Student: The target is a surface-adhesin protein E-like domain-containing protein from unclassified Dysgonomonas.

Target sequence: MHKILFSFVFIFTTFLTYAQNTIDDKWKLFAVTEDGVEVYLDTTSIKRVNNEYRVLSKKVYATALAKENYKETFVAAFSKTEKKPEKVAKKMKRWDDLAYTIVEYSFDCLNKRFRTLTITDYSSKNKEIVKTKTPKNRGWTNIEGDDMGDLMRFFVCDYEQ

Starting minibinder: MYSRLRRRKRKFDLDVLERLAERSNDPFTRRLLKKIKELKKKGITFIDYFEDFILENAEAILQ

Tutor: The structures are computed rather than measured, as is every verdict on whether binding rises, falls or holds.

Student: What does I to K at position 44 do?

Tutor: It is predicted to boost binding, so this design becomes the parent. Both side chains rest against the target's D146 from a binder loop. Lysine's positive charge probably suits that acidic neighbor better, though no salt bridge appears.

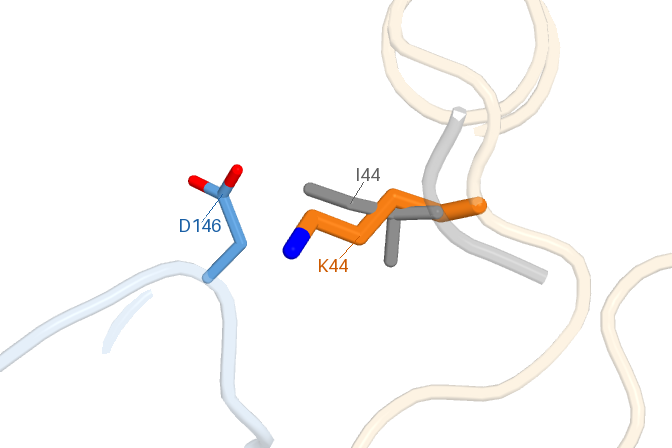
I to K at position 44 beside target D146, with the old side chain gray, the new orange and the target blue. Dashes in these pictures mark polar contacts in a single prediction; the text follows the consensus of the predictions, so the two can differ.

Student: How about E to R at position 56 with L to V at 62?

Tutor: The calculation disfavors the pair. In the binder's third helix, R56 hydrogen-bonds to the backbone of target G139, which E56 only grazed, while V62 keeps leucine's contacts with target A77 and F78. These contacts don't explain the decline.

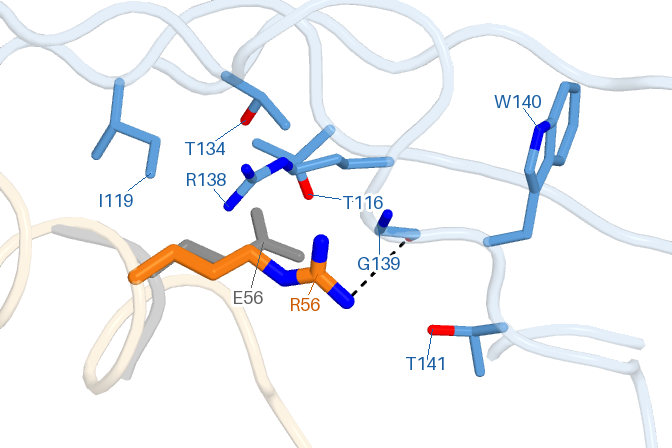
E to R at position 56, near target T134 and G139.

Student: And R to V at position 10, F to I at 12 and L to A at 62?

Tutor: This design is superior by the score and becomes the parent. In the binder's first strand, V10 trades a salt bridge with target D35 for packing against T33. I12 keeps phenylalanine's contacts with target A31, V32, T33 and M148 but loses L151, and A62 still reaches target F78. Branched side chains favor strands, which may help, but no replacement can be credited alone.

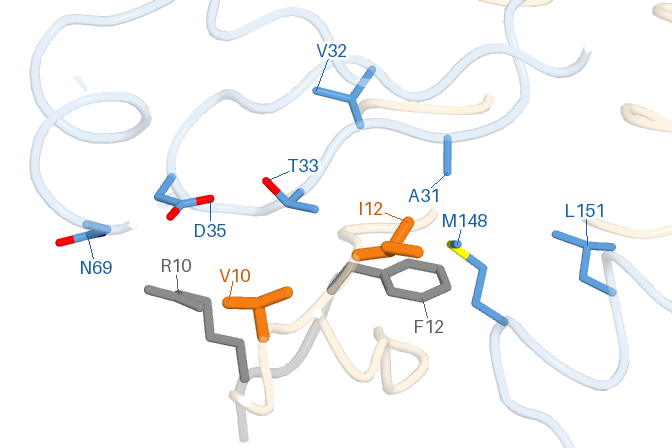
R to V at position 10 and F to I at 12, near target A31, T33, D35 and M148.

Student: What about L to F at position 32 with F to Y at 46?

Tutor: Binding is predicted to diminish sharply. In the second helix, F32 keeps target F30 and F155 but loses L151, so the ring may fit poorly there. In the second strand, Y46 gives up phenylalanine's contact with target E34.

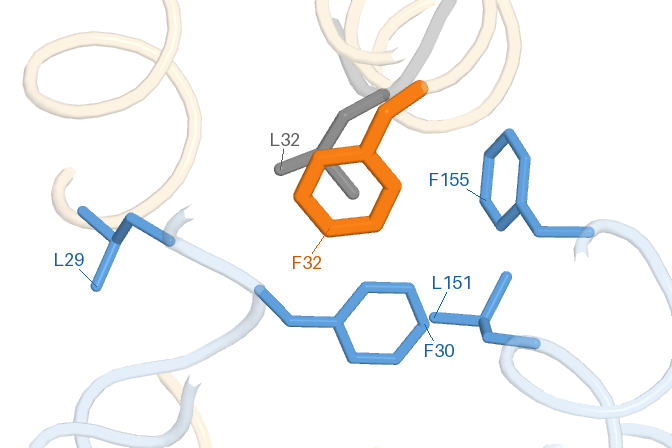
L to F at position 32, among target F30, L151 and F155.

Student: Suppose we take Y to I at position 49, N to T at 57 and A to L at 58?

Tutor: That is strongly disfavored by the calculation. I49, in the second strand, retains target M148 but loses T33. T57 and L58 both meet target F74, with position 58 leaving F78. Losing tyrosine's broad ring or crowding the third helix could be responsible.

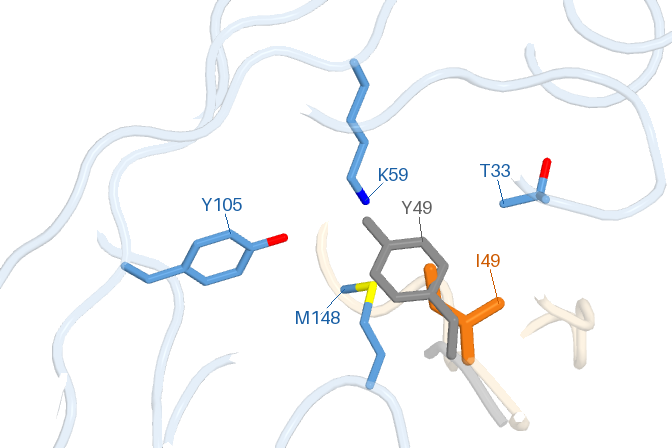
Y to I at position 49, near target T33 and M148.

Student: What does I to V at position 61 do alone?

Tutor: Predicted binding is essentially unchanged, so the parent stays. This third-helix residue exchanges packing on target V130 for a backbone hydrogen bond to target R94. Isoleucine's extra carbon seems dispensable here.

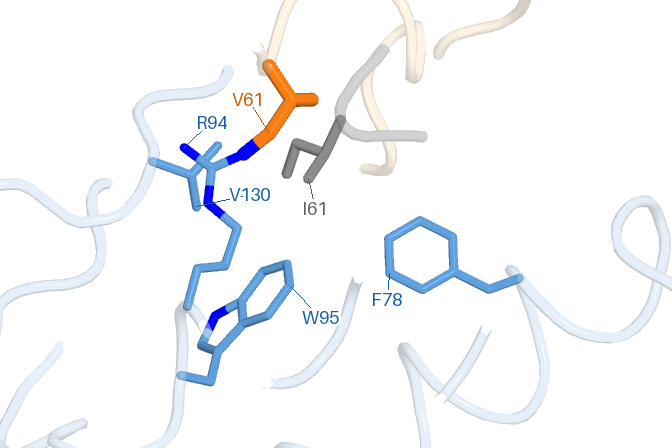
I to V at position 61, near target R94 and V130.

Student: And D to L at position 13 with I to V at 54?

Tutor: The design is inferior by the score. L13 gains packing on target L29 and V32, but the binder shifts, and V54 meets target Y70 and T73 instead of I119 and T132. The backbone hydrogen bond to target E34 passes from binder K11 to K9, so altered strand pairing may be the cost.

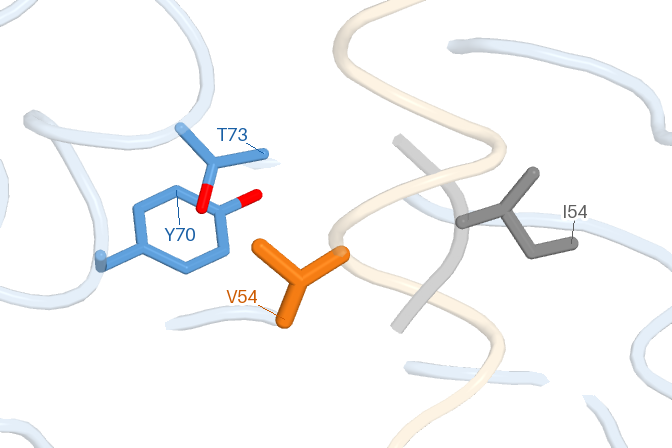
I to V at position 54 near target Y70 and T73, with the old binder overlaid on the new pose.

Student: How do R to L at position 7 and L to I at 32 fare?

Tutor: They are predicted to diminish binding greatly. L7, in a loop, cannot make arginine's hydrogen bond to target T141. I32 loses target L151, as F32 did, and binder R31 again loses target F154. That suggests leucine's shape matters, though both designs carry another replacement.

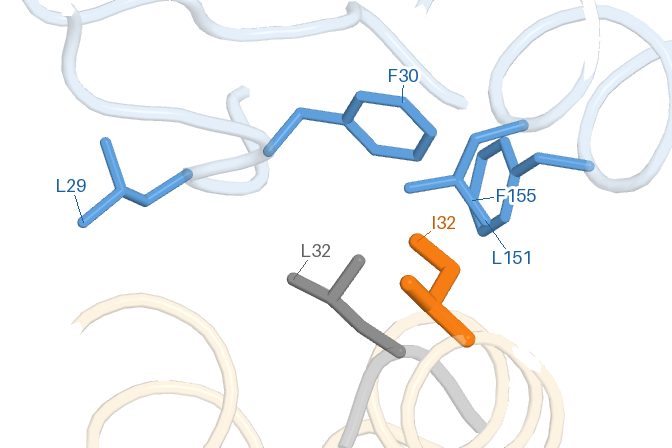
L to I at position 32, among target F30, L151 and F155.

Student: What about K to R at position 11 with E to F at 51?

Tutor: The score is about level, and neither is kept. R11 preserves the backbone pairing with target E34 and adds a salt bridge to it, while F51, in a loop, forfeits one with target K59. Gain and loss may cancel.

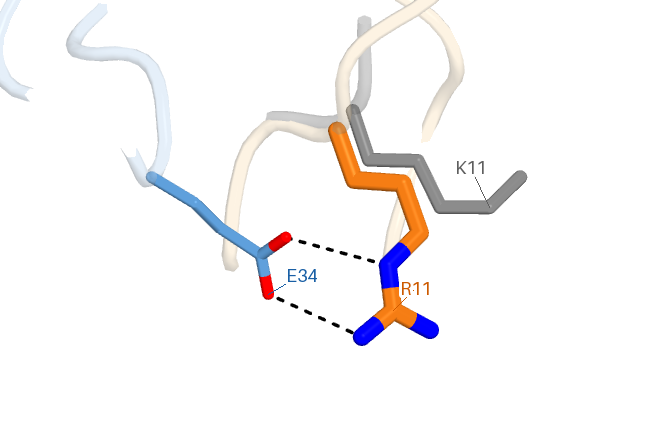
K to R at position 11, beside target E34.

Student: And D to T at position 26 with R to G at 31?

Tutor: The calculation disfavors them. Loop residue 26 had little contact to lose, but R31 lay against target F154 and F155, which glycine hardly reaches. Glycine probably uncovers those rings and may also loosen the second helix.

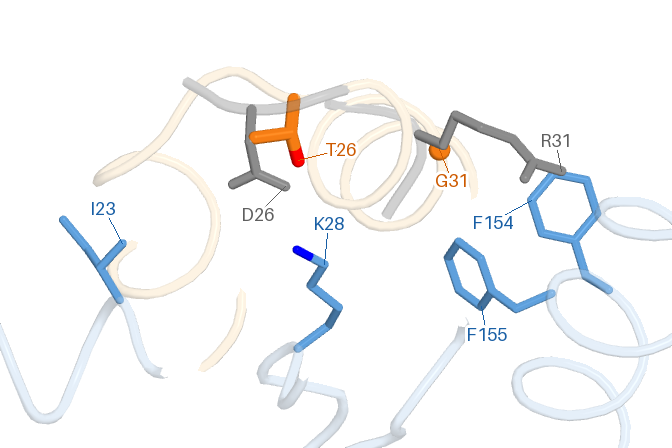
D to T at position 26 and R to G at 31, near target K28, F154 and F155.

Student: How about S to H at position 24 with I to N at 54?

Tutor: Predicted binding holds about steady, and the parent remains. Neither residue at loop position 24 engages the target consistently. N54 gives up isoleucine's packing on target I119 and T132, so that packing appears nonessential.

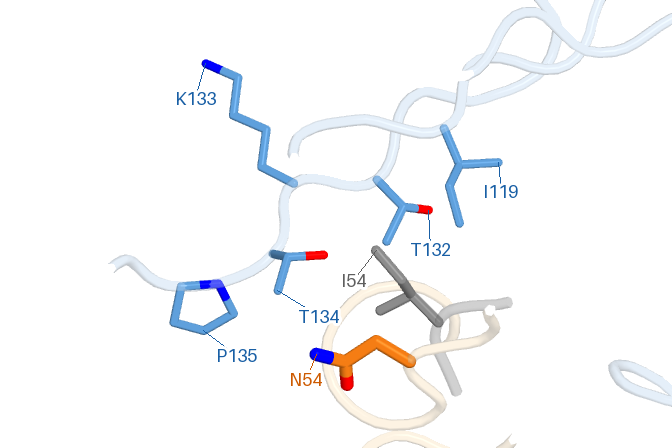
I to N at position 54, near target I119, T132 and T134.

Student: What follows from I to F at position 12, K to R at 35 and N to E at 57?

Tutor: An inferior design by the score. R35 adds salt bridges to target D146 and D150, and E57 rests on target T132, but F12 keeps only A31 of isoleucine's four target partners. The lost strand packing may outweigh those gains, or E57 may be repelled by target D121.

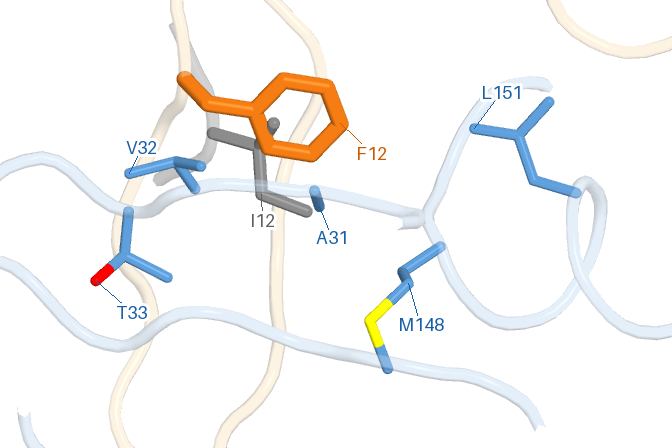
I to F at position 12, near target A31, V32, T33 and M148.

Student: And I to F at position 47 with N to H at 57?

Tutor: The calculation has no real preference, so the parent stands. F47, in the second strand, adds contact with target L151. H57 hydrogen-bonds to target D121 and T132 and nestles against F74, I119 and V130. However, the binder shifts and sheds other contacts, including its D52 hydrogen bond to target T116, perhaps offsetting the gains.

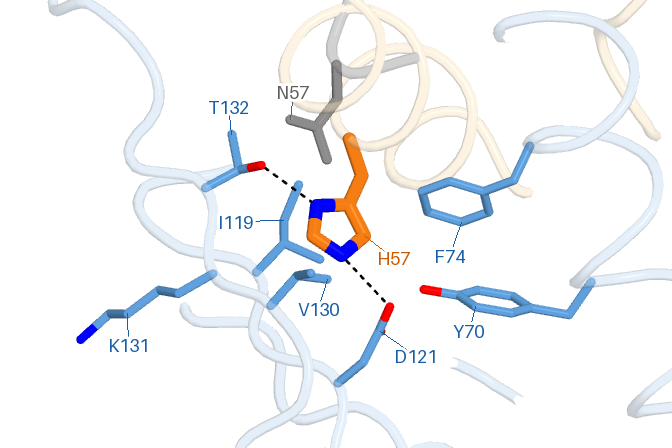
N to H at position 57 near target F74, D121 and T132, with the old binder overlaid on the new pose.

Student: What about K to M at position 35 with N to R at 57?

Tutor: These are predicted to boost binding, giving a new parent with a shifted pose. In the second helix, M35 extends lysine's contact with target L151 to F154 and F155, a good match for a nonpolar chain. N57 only brushed target T132, whereas R57 forms a salt bridge with target D121 and hydrogen bonds to Y70, T132 and the backbone of I119 and V130. Either replacement could drive the gain.

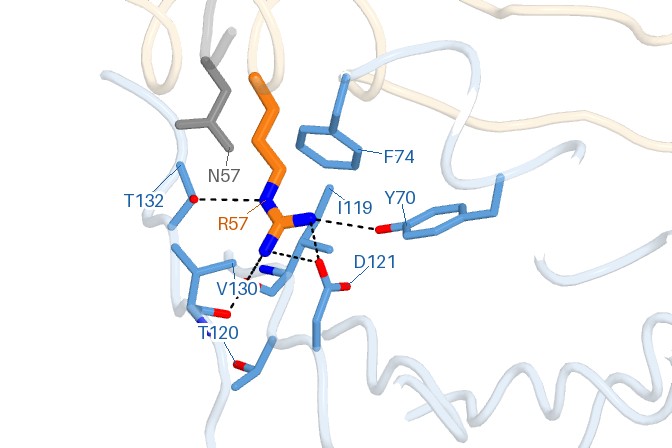
N to R at position 57 near target Y70, D121 and T132, with the old binder overlaid on the new pose.

Student: How about R to W at position 4, I to L at 12 and R to N at 57?

Tutor: That design is far inferior by the score. W4, in a loop, loses a hydrogen bond to target W140's backbone, while L12 keeps isoleucine's contacts and adds target T33. N57 still hydrogen-bonds to target Y70 and T132, but loses the salt bridge and both backbone bonds. Arginine's reach and charge may matter, although the other replacements cloud the comparison.

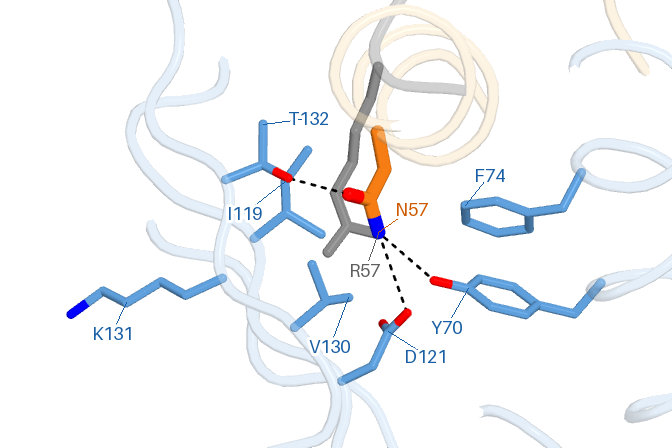
R to N at position 57, among target Y70, I119, D121 and V130.

Student: And A to L at position 21 with A to R at 60?

Tutor: The calculation favors both together, and they are kept. Neither alanine made a lasting target contact. Now L21, in the first helix, meets target L29, while R60, in the third, hydrogen-bonds to the backbone of target K133 and lies against P135. The longer side chains seem to reach unused surface.

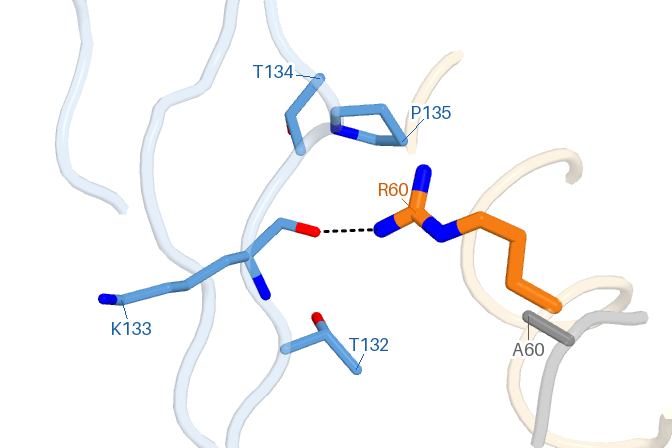
A to R at position 60, near target K133 and P135.

Student: Which design is best overall?

Tutor: That last one, which is far superior to the start by the score and has a confidently predicted interface.

Final sequence: MYSRLRRRKVKIDLDVLERLLERSNDPFTRRLLKMIKELKKKGKTFIDYFEDFILERAERIAQ

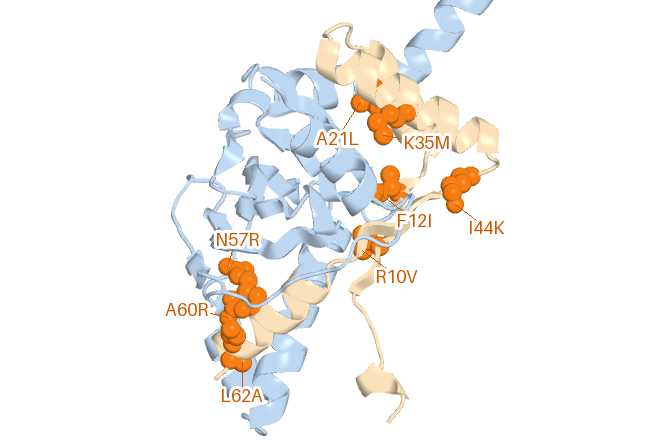
The final complex, with the target pale blue, the binder pale orange and side chains differing from the start as orange spheres.

Student: So what does this target want from a binder?

Tutor: The predictions favor nonpolar cover for target F30, L151, F154 and F155, supplied by binder F28, L32, M35 and the long stem of R31. They also favor compact V10 and I12 along target A31 to T33, and L21 against target L29. Backbone bonds from binder K11 and D48 to target E34 and M148 persist from start to finish, with Y49 lying on M148.

At polar sites, the favored designs carry positive side chains: K44 beside target D146, R57 reaching D121 and nearby backbone, and R60 at the backbone of K133.

The calculation disfavors designs with glycine at 31, phenylalanine or isoleucine at 32, isoleucine at 49 or a return to phenylalanine at 12, although each came with other replacements. Position 61 tolerates valine, and extra contacts alone do not ensure better predicted binding.